# Side-chain changes in a nanobody designed against ribosomal protein L7/L12

Target, *Streptomyces* ribosomal protein L7/L12 (possibly a single domain): MSDEESTDYYTLLCDDPSHEVMLVNCGPREMDVILAVRKVTGHSLWHSRVLARQAPVTLLGGLCAYRAQSAVAVLQSAGARAEWRQEPEPGEHTAPSH

Starting nanobody (VHH): QVQLVESGGGLVQPGGSLRLSCAASGIIFRFNRAGWYRQAPGKQRELVARSYPDGTTTYADSVKGRFTISRDNDKSTVYLQMNSLKPEDTAVYYCNIRQYGGSDGEARDSWGQGTQVTVSS

In silico complex, binder last:
Amino acid sequence: MSDEESTDYYTLLCDDPSHEVMLVNCGPREMDVILAVRKVTGHSLWHSRVLARQAPVTLLGGLCAYRAQSAVAVLQSAGARAEWRQEPEPGEHTAPSH
Amino acid sequence: QVQLVESGGGLVQPGGSLRLSCAASGIIFRFNRAGWYRQAPGKQRELVARSYPDGTTTYADSVKGRFTISRDNDKSTVYLQMNSLKPEDTAVYYCNIRQYGGSDGEARDSWGQGTQVTVSS
């Protein structure tokens, strides 16, 4: 089994992609955090800067736990405070019907 | 502001197929979670399928193998292909979009108004 197949296999085993990553604050190394946000989200550098400056902010979701943990580790290595959590289900009374 | 326009519902015989569409405006679609929910009369709204930004999809057990969610990021549209329809699939189907990275820092859910699917002989 090749190493390329293990990445695809691991992705296929993700049965709970319901986690979100929150950037709580950037700490002292804002540019390093902006680059980390770009890396984990795939946004442009400009949008990543906007997101980082909105902290506390939910950066991304739809992740298996291991991907959420990895994103948090990347952000923390850049000096940020970051957390991951279970995505909430949409509430029935938050849907505008009018 | 986000607006969601659902289409594709209707009346179909058992075993038939329908394709639902949900066109979104006012968002950069590729960064968002998209999903379909349904609600039958007298029942709670339930998840049918989700599409995540990284391409991951999830399905309710009751529809696996019969329904397929897909998205077209260039058209900001999420689809639900429904095959082998059964009377128990009768419900109002709702599109849901969850935006990450909102201007106040919170993720936000938007809902369409719903489209009726009726499976009956």

The site spans the target's Thr58–Gly62 strand and nearby loops bearing Pro17, His43 and Glu87–Pro90. Initially, the binder's CDR3 runs along the strand, CDR2 lies against target Pro17, and CDR1 reaches target His43 and Glu87. Residues are numbered sequentially along each chain, not by an antibody scheme.

All structures and outcomes here are computed, and none is measured. Each step changes binder residues in the baseline, the best design up to that point.

## Arg30→Pro + Gly105→Leu

From what the model says, Arg30→Pro + Gly105→Leu likely diminishes binding. Arg30 in CDR1 has no stable target contact, whereas Gly105 in CDR3 forms a backbone hydrogen bond with target Thr58. The variant cannot be placed reliably. Leucine may crowd the strand pairing or proline may distort CDR1, but the two effects are not separated. Neither change is kept.

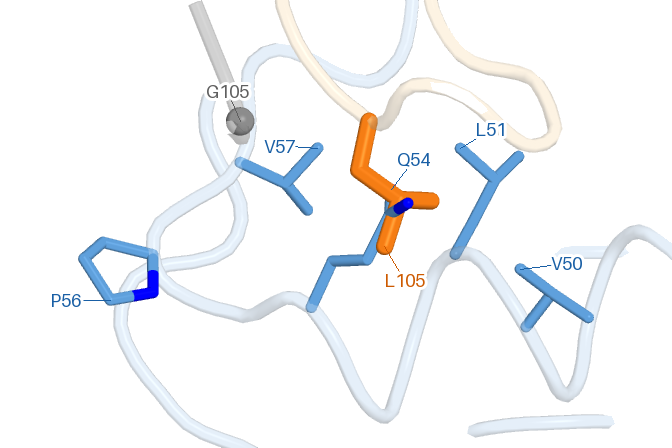
Gly105→Leu laid onto the earlier pose near target Leu51, Gln54 and Val57, with the old residue gray, the new one orange and the target blue. In every panel, a dashed line is a polar contact in that particular model; the text counts only contacts that most of the models share.

## Tyr52→Thr

The Tyr52→Thr change seems to help predicted binding greatly. In CDR2, tyrosine rests against target Pro17 and Gly62, while threonine retains only Gly62. Binder Arg98 and Tyr100 gain a salt bridge and packing, respectively, with target Glu87, and Arg98 no longer sits near the like-charged target Arg85. Binder Gly105 adds a hydrogen bond to target Thr58, although binder Thr58 and Ala107 lose their contacts. The smaller side chain plausibly lets the whole interface settle differently. Thr52 enters the baseline.

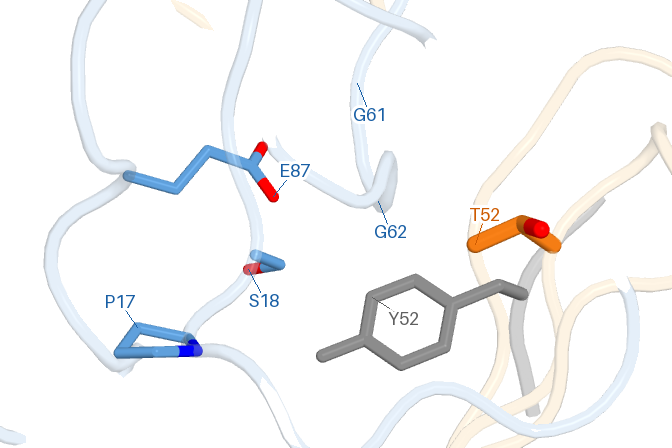
Tyr52→Thr with target Pro17, Gly62 and Glu87.

## Phe31→Tyr

For Phe31→Tyr, predicted affinity shows little departure from the baseline. This CDR1 phenylalanine lies against target Gly42 and His43, and tyrosine keeps the His43 contact. The added hydroxyl finds no evident partner, so either ring appears adequate. Phe31 stays.

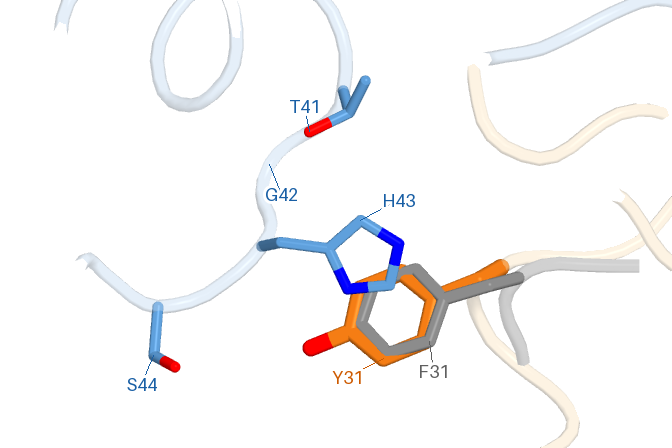
Phe31→Tyr beside target Gly42 and His43.

## Gly102→Met

In this model, Gly102→Met appears to leave the binder better at binding the target. The CDR3 glycine only grazes target Val57, and methionine brushes both Val57 and Gln54. Binder Asp54 also gains packing against target Arg67. Such marginal contacts do not clearly explain the gain. Met102 is carried forward.

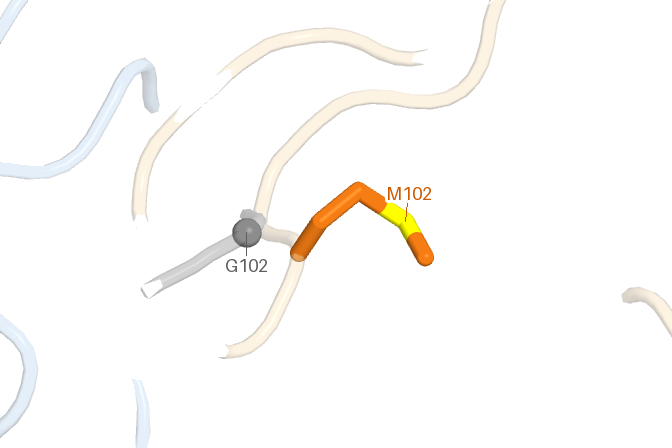
Gly102→Met, with no target residue near enough to be drawn.

## Asp109→Ile

Asp109→Ile probably leaves the binder holding the target far less tightly, as modelled. Asp109 in CDR3 sits against target Pro90, and with isoleucine no dependable pose emerges. A hydrophobic residue might seem suited to a proline neighbor, so that contact alone does not account for the loss. The change is dropped.

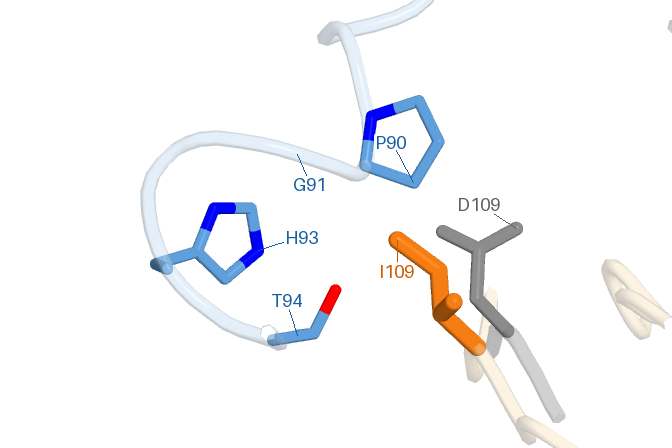
Asp109→Ile near target Pro90, His93 and Thr94.

## Tyr100→Leu

What is modelled here is Tyr100→Leu, and it appears to impair binding severely. This CDR3 tyrosine covers target Leu60, Gly61 and Glu87 and hydrogen-bonds to Glu87 and the Gly62 backbone. The leucine variant has no reliable placement, presumably because it offers neither a flat ring nor a hydroxyl. Tyr100 stays.

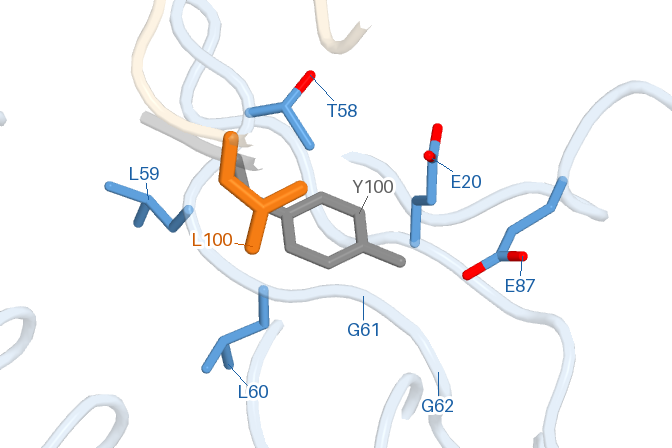
Tyr100→Leu with target Leu60, Gly61, Gly62 and Glu87.

## Arg98→Leu

According to the model, Arg98→Leu likely weakens binding sharply. Arg98 in CDR3 forms a salt bridge with target Glu87, which a shorter, uncharged side chain cannot replace. The variant's position on the target is unresolved, and arginine is retained.

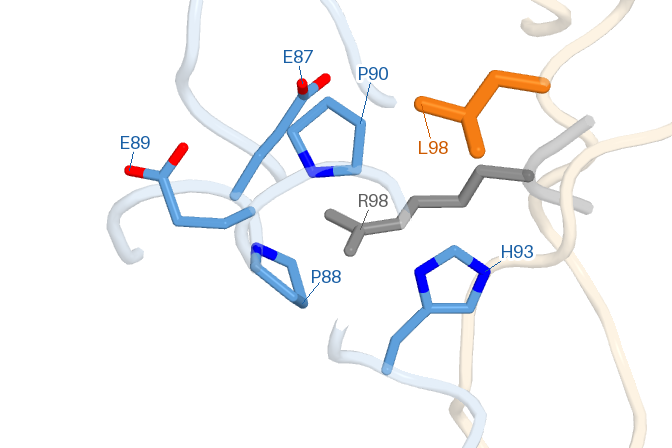
Arg98→Leu beside target Glu87, Pro88 and Pro90.

## Thr56→Arg

The Thr56→Arg change seems to do little to predicted binding. The CDR2 threonine contacts target Pro17. Arginine instead reaches target Cys14 and Cys64 and hydrogen-bonds to Ser18 and the Gly62 backbone. These gains may be offset by losing Pro17 and by immobilizing a long, flexible side chain. The baseline is unchanged.

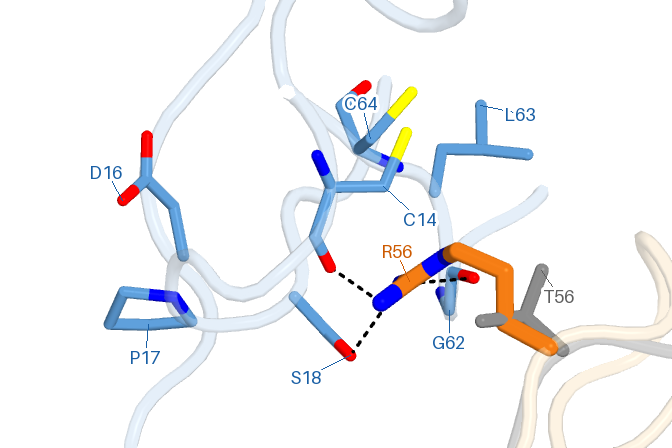
Thr56→Arg among target Cys14, Pro17, Ser18, Gly62 and Cys64.

## Arg33→Tyr + Thr52→Ser

For Arg33→Tyr + Thr52→Ser, predicted affinity shows a steep decline from the baseline. Arg33 in CDR1 forms a salt bridge with target Glu87, and Thr52 by now touches both Pro17 and Gly62 of the target. The variant yields no trustworthy pose. Loss of the charge pair is a plausible cause, but serine also removes a methyl group, and neither change is tested alone. Both are discarded.

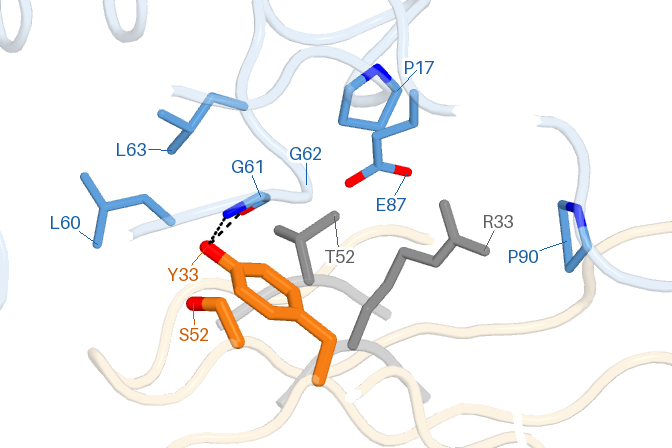
Arg33→Tyr + Thr52→Ser with target Pro17, Gly62 and Glu87.

## Arg98→Ile

In this model, Arg98→Ile appears to leave the binder much worse at binding the target. Like leucine, isoleucine cannot pair with target Glu87, and the complex is again poorly defined. Hydrophobic bulk of either shape seems no substitute for arginine, which stays.

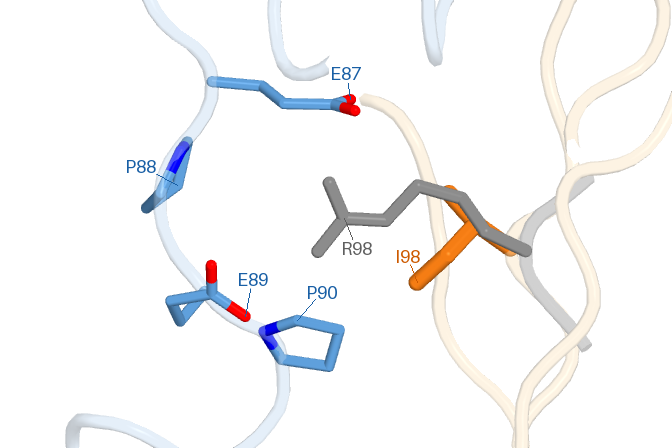
Arg98→Ile near target Glu87, Pro88 and Glu89.

## Thr52→Tyr

Thr52→Tyr, which restores the starting residue, probably leaves the binder attached far less tightly in the model. Both side chains contact target Pro17 and Gly62, so the partners alone do not explain the difference. The result agrees with the earlier step at this position and suggests that the ring is too bulky. Thr52 is retained.

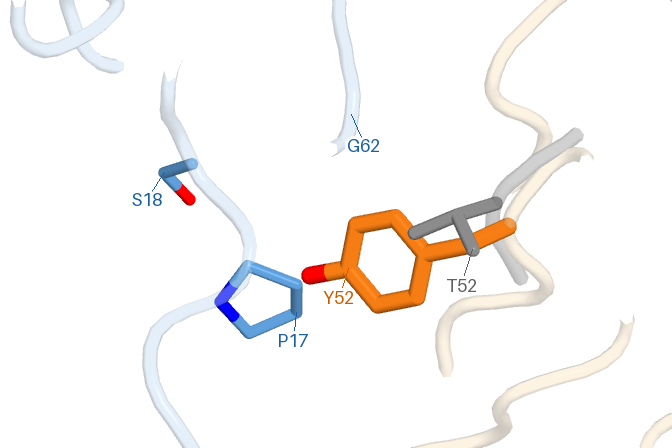
Thr52→Tyr beside target Pro17, Ser18 and Gly62.

## Arg98→Glu

The change modelled in this case is Arg98→Glu, and it appears to impair binding heavily. The salt bridge partner of target Glu87 becomes a like charge, and no credible pose is found. Repulsion may contribute, but the neutral replacements also fare badly, so the missing arginine interaction is the likelier common cause. Arg98 stays.

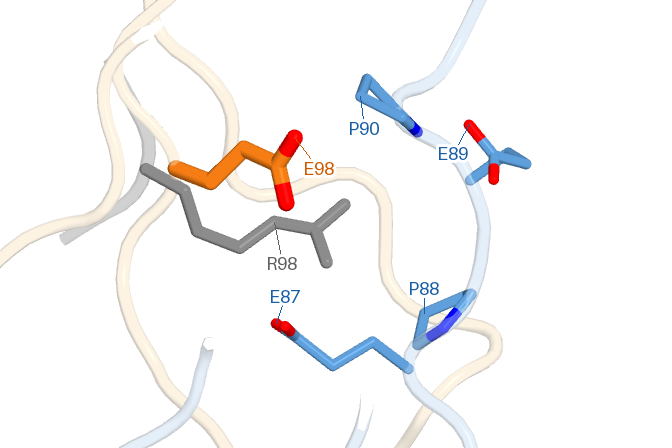
Arg98→Glu laid onto the earlier pose near target Glu87 and Glu89.

## Thr56→Ser + Asp104→Gly

From what the model says, Thr56→Ser + Asp104→Gly likely enhances binding. Serine preserves threonine's contact with target Pro17, and CDR3 position 104 has no persistent target contact before or after. Binder Asp54 loses its packing against target Arg67. Removing an acid near an acidic site, or freeing the loop backbone, could help, but the contacts do not explain the gain and neither change can be credited alone. Both enter the baseline.

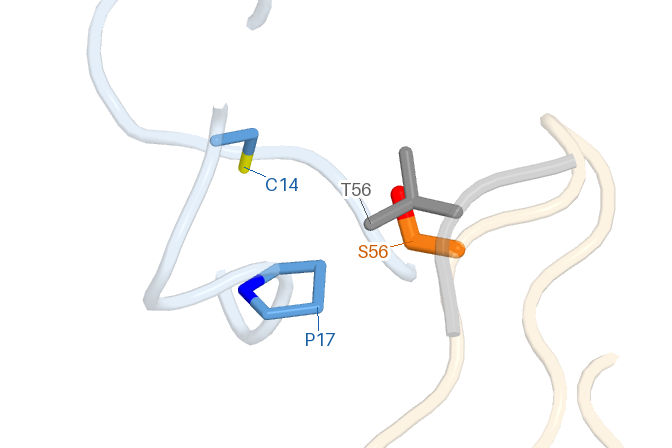
Thr56→Ser with target Cys14 and Pro17.

## Glu106→Asn

The Glu106→Asn change seems to make little difference to predicted binding. The CDR3 glutamate skims target Thr58, and asparagine lightly touches Met22, Thr58 and Arg85. Neither engages firmly, which fits a peripheral position. Glu106 stays.

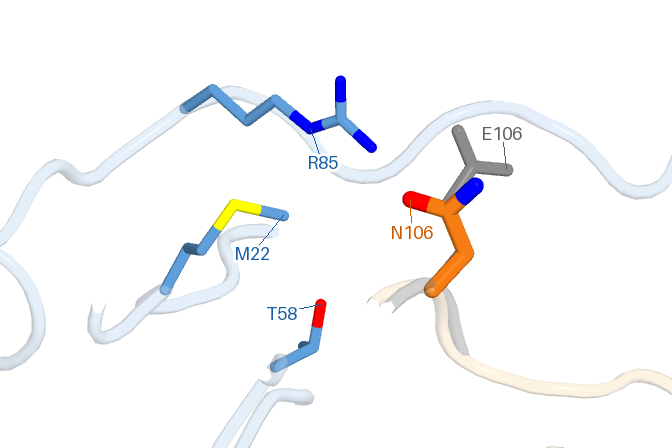
Glu106→Asn near target Met22, Thr58 and Arg85.

## Tyr100→Asn

For Tyr100→Asn, predicted affinity falls far below the baseline. Here the tyrosine lies across target Thr58, Leu60, Gly61 and Glu87 and hydrogen-bonds to Glu87. The asparagine variant cannot be positioned with confidence. Although polar, it is probably too short to cover the strand and reach the carboxylate. It is not kept.

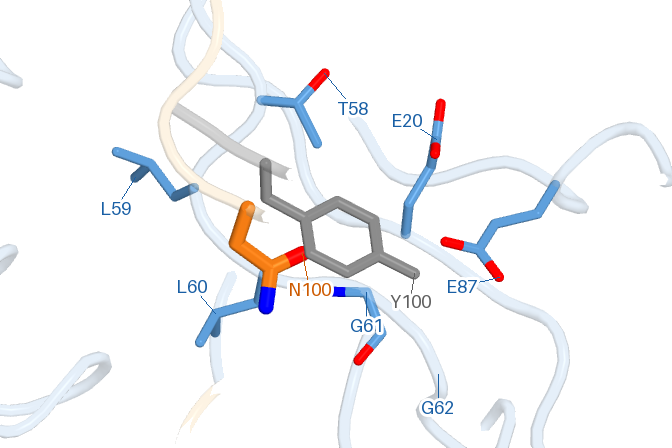
Tyr100→Asn with target Thr58, Leu60, Gly61 and Glu87.

## Thr52→Phe

In this model, Thr52→Phe appears to leave the binder considerably worse at binding the target. Phenylalanine keeps the contacts with target Pro17 and Gly62, but binder Arg98 loses a hydrogen bond to the target Pro88 backbone and gains a salt bridge with target Glu20. Since tyrosine also fares poorly, ring bulk rather than the hydroxyl seems responsible, perhaps by shifting the binder. Thr52 stays.

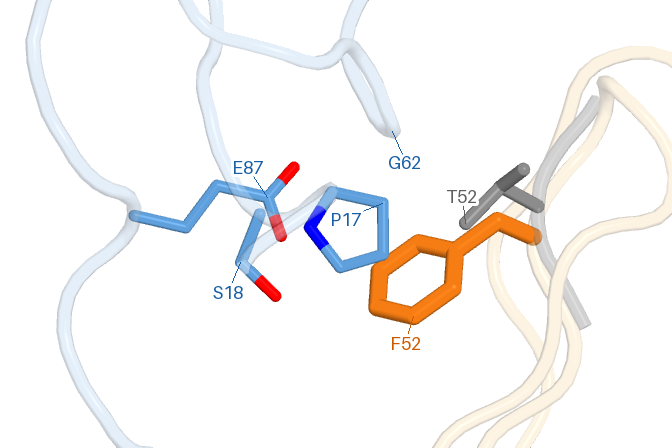
Thr52→Phe with target Pro17, Gly62 and Glu87.

## Tyr100→Phe

Tyr100→Phe probably leaves the binder much less tightly bound, as computed. The ring still covers target Thr58, Leu60 and Gly61 and adds Glu20 and Leu59, but both the packing and the hydrogen bond with Glu87 disappear. Binder Arg98 gains a salt bridge with target Glu20, binder Gly105 pairs with the target Pro56 backbone, and binder Thr52 leaves target Pro17. The new contacts do not compensate, suggesting that the hydroxyl holds the ring in place. Tyr100 is retained.

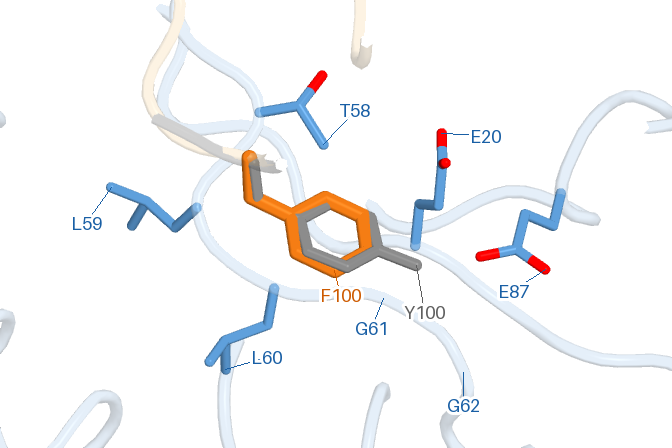
Tyr100→Phe with target Glu20, Thr58, Leu60 and Glu87.

## Final design and site preferences

The best design carries Tyr52→Thr + Thr56→Ser + Gly102→Met + Asp104→Gly. Its interface is modelled with confidence, and its predicted binding is far better than that of the start.

Final nanobody: QVQLVESGGGLVQPGGSLRLSCAASGIIFRFNRAGWYRQAPGKQRELVARSTPDGSTTYADSVKGRFTISRDNDKSTVYLQMNSLKPEDTAVYYCNIRQYGMSGGEARDSWGQGTQVTVSS

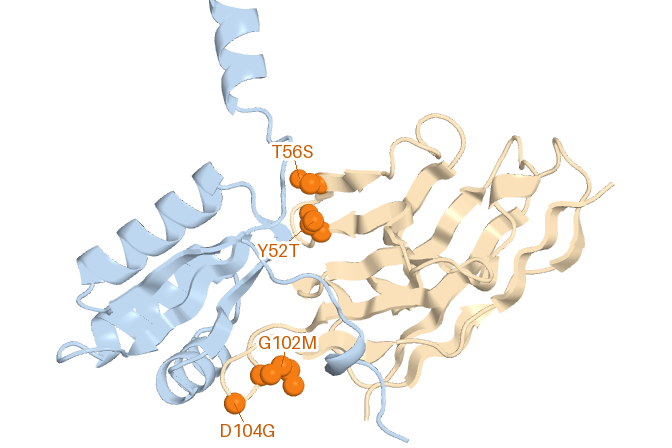
The final complex, with the target pale blue, the binder pale orange and the changed side chains as orange spheres.

The predictions favor a binder organized around target Glu87, with salt bridges from Arg98 and Arg33 and a hydrogen bond from Tyr100, whose ring covers the adjacent strand. The case for Arg33 is less direct, as it is replaced only in combination. Near target Pro17 and Gly62, they favor a small residue, threonine, at binder position 52.

Supporting contacts, mostly not tested individually, include backbone bonds from binder Gly101 and Gly105 to target Thr58, and salt bridges from binder Arg50 and Asp54 to target Glu89 and Arg67, respectively. Binder Tyr37, Asp109 and Trp111 gather around target Pro90. Binder positions 31, 56 and 106 tolerate the alternatives tried, while Met102 and the Ser56–Gly104 pair are favored for unclear reasons.

The predictions argue against aromatic rings at position 52, hydrophobic or acidic replacements for Arg98, isoleucine at 109, and any loss of the ring or hydroxyl of Tyr100.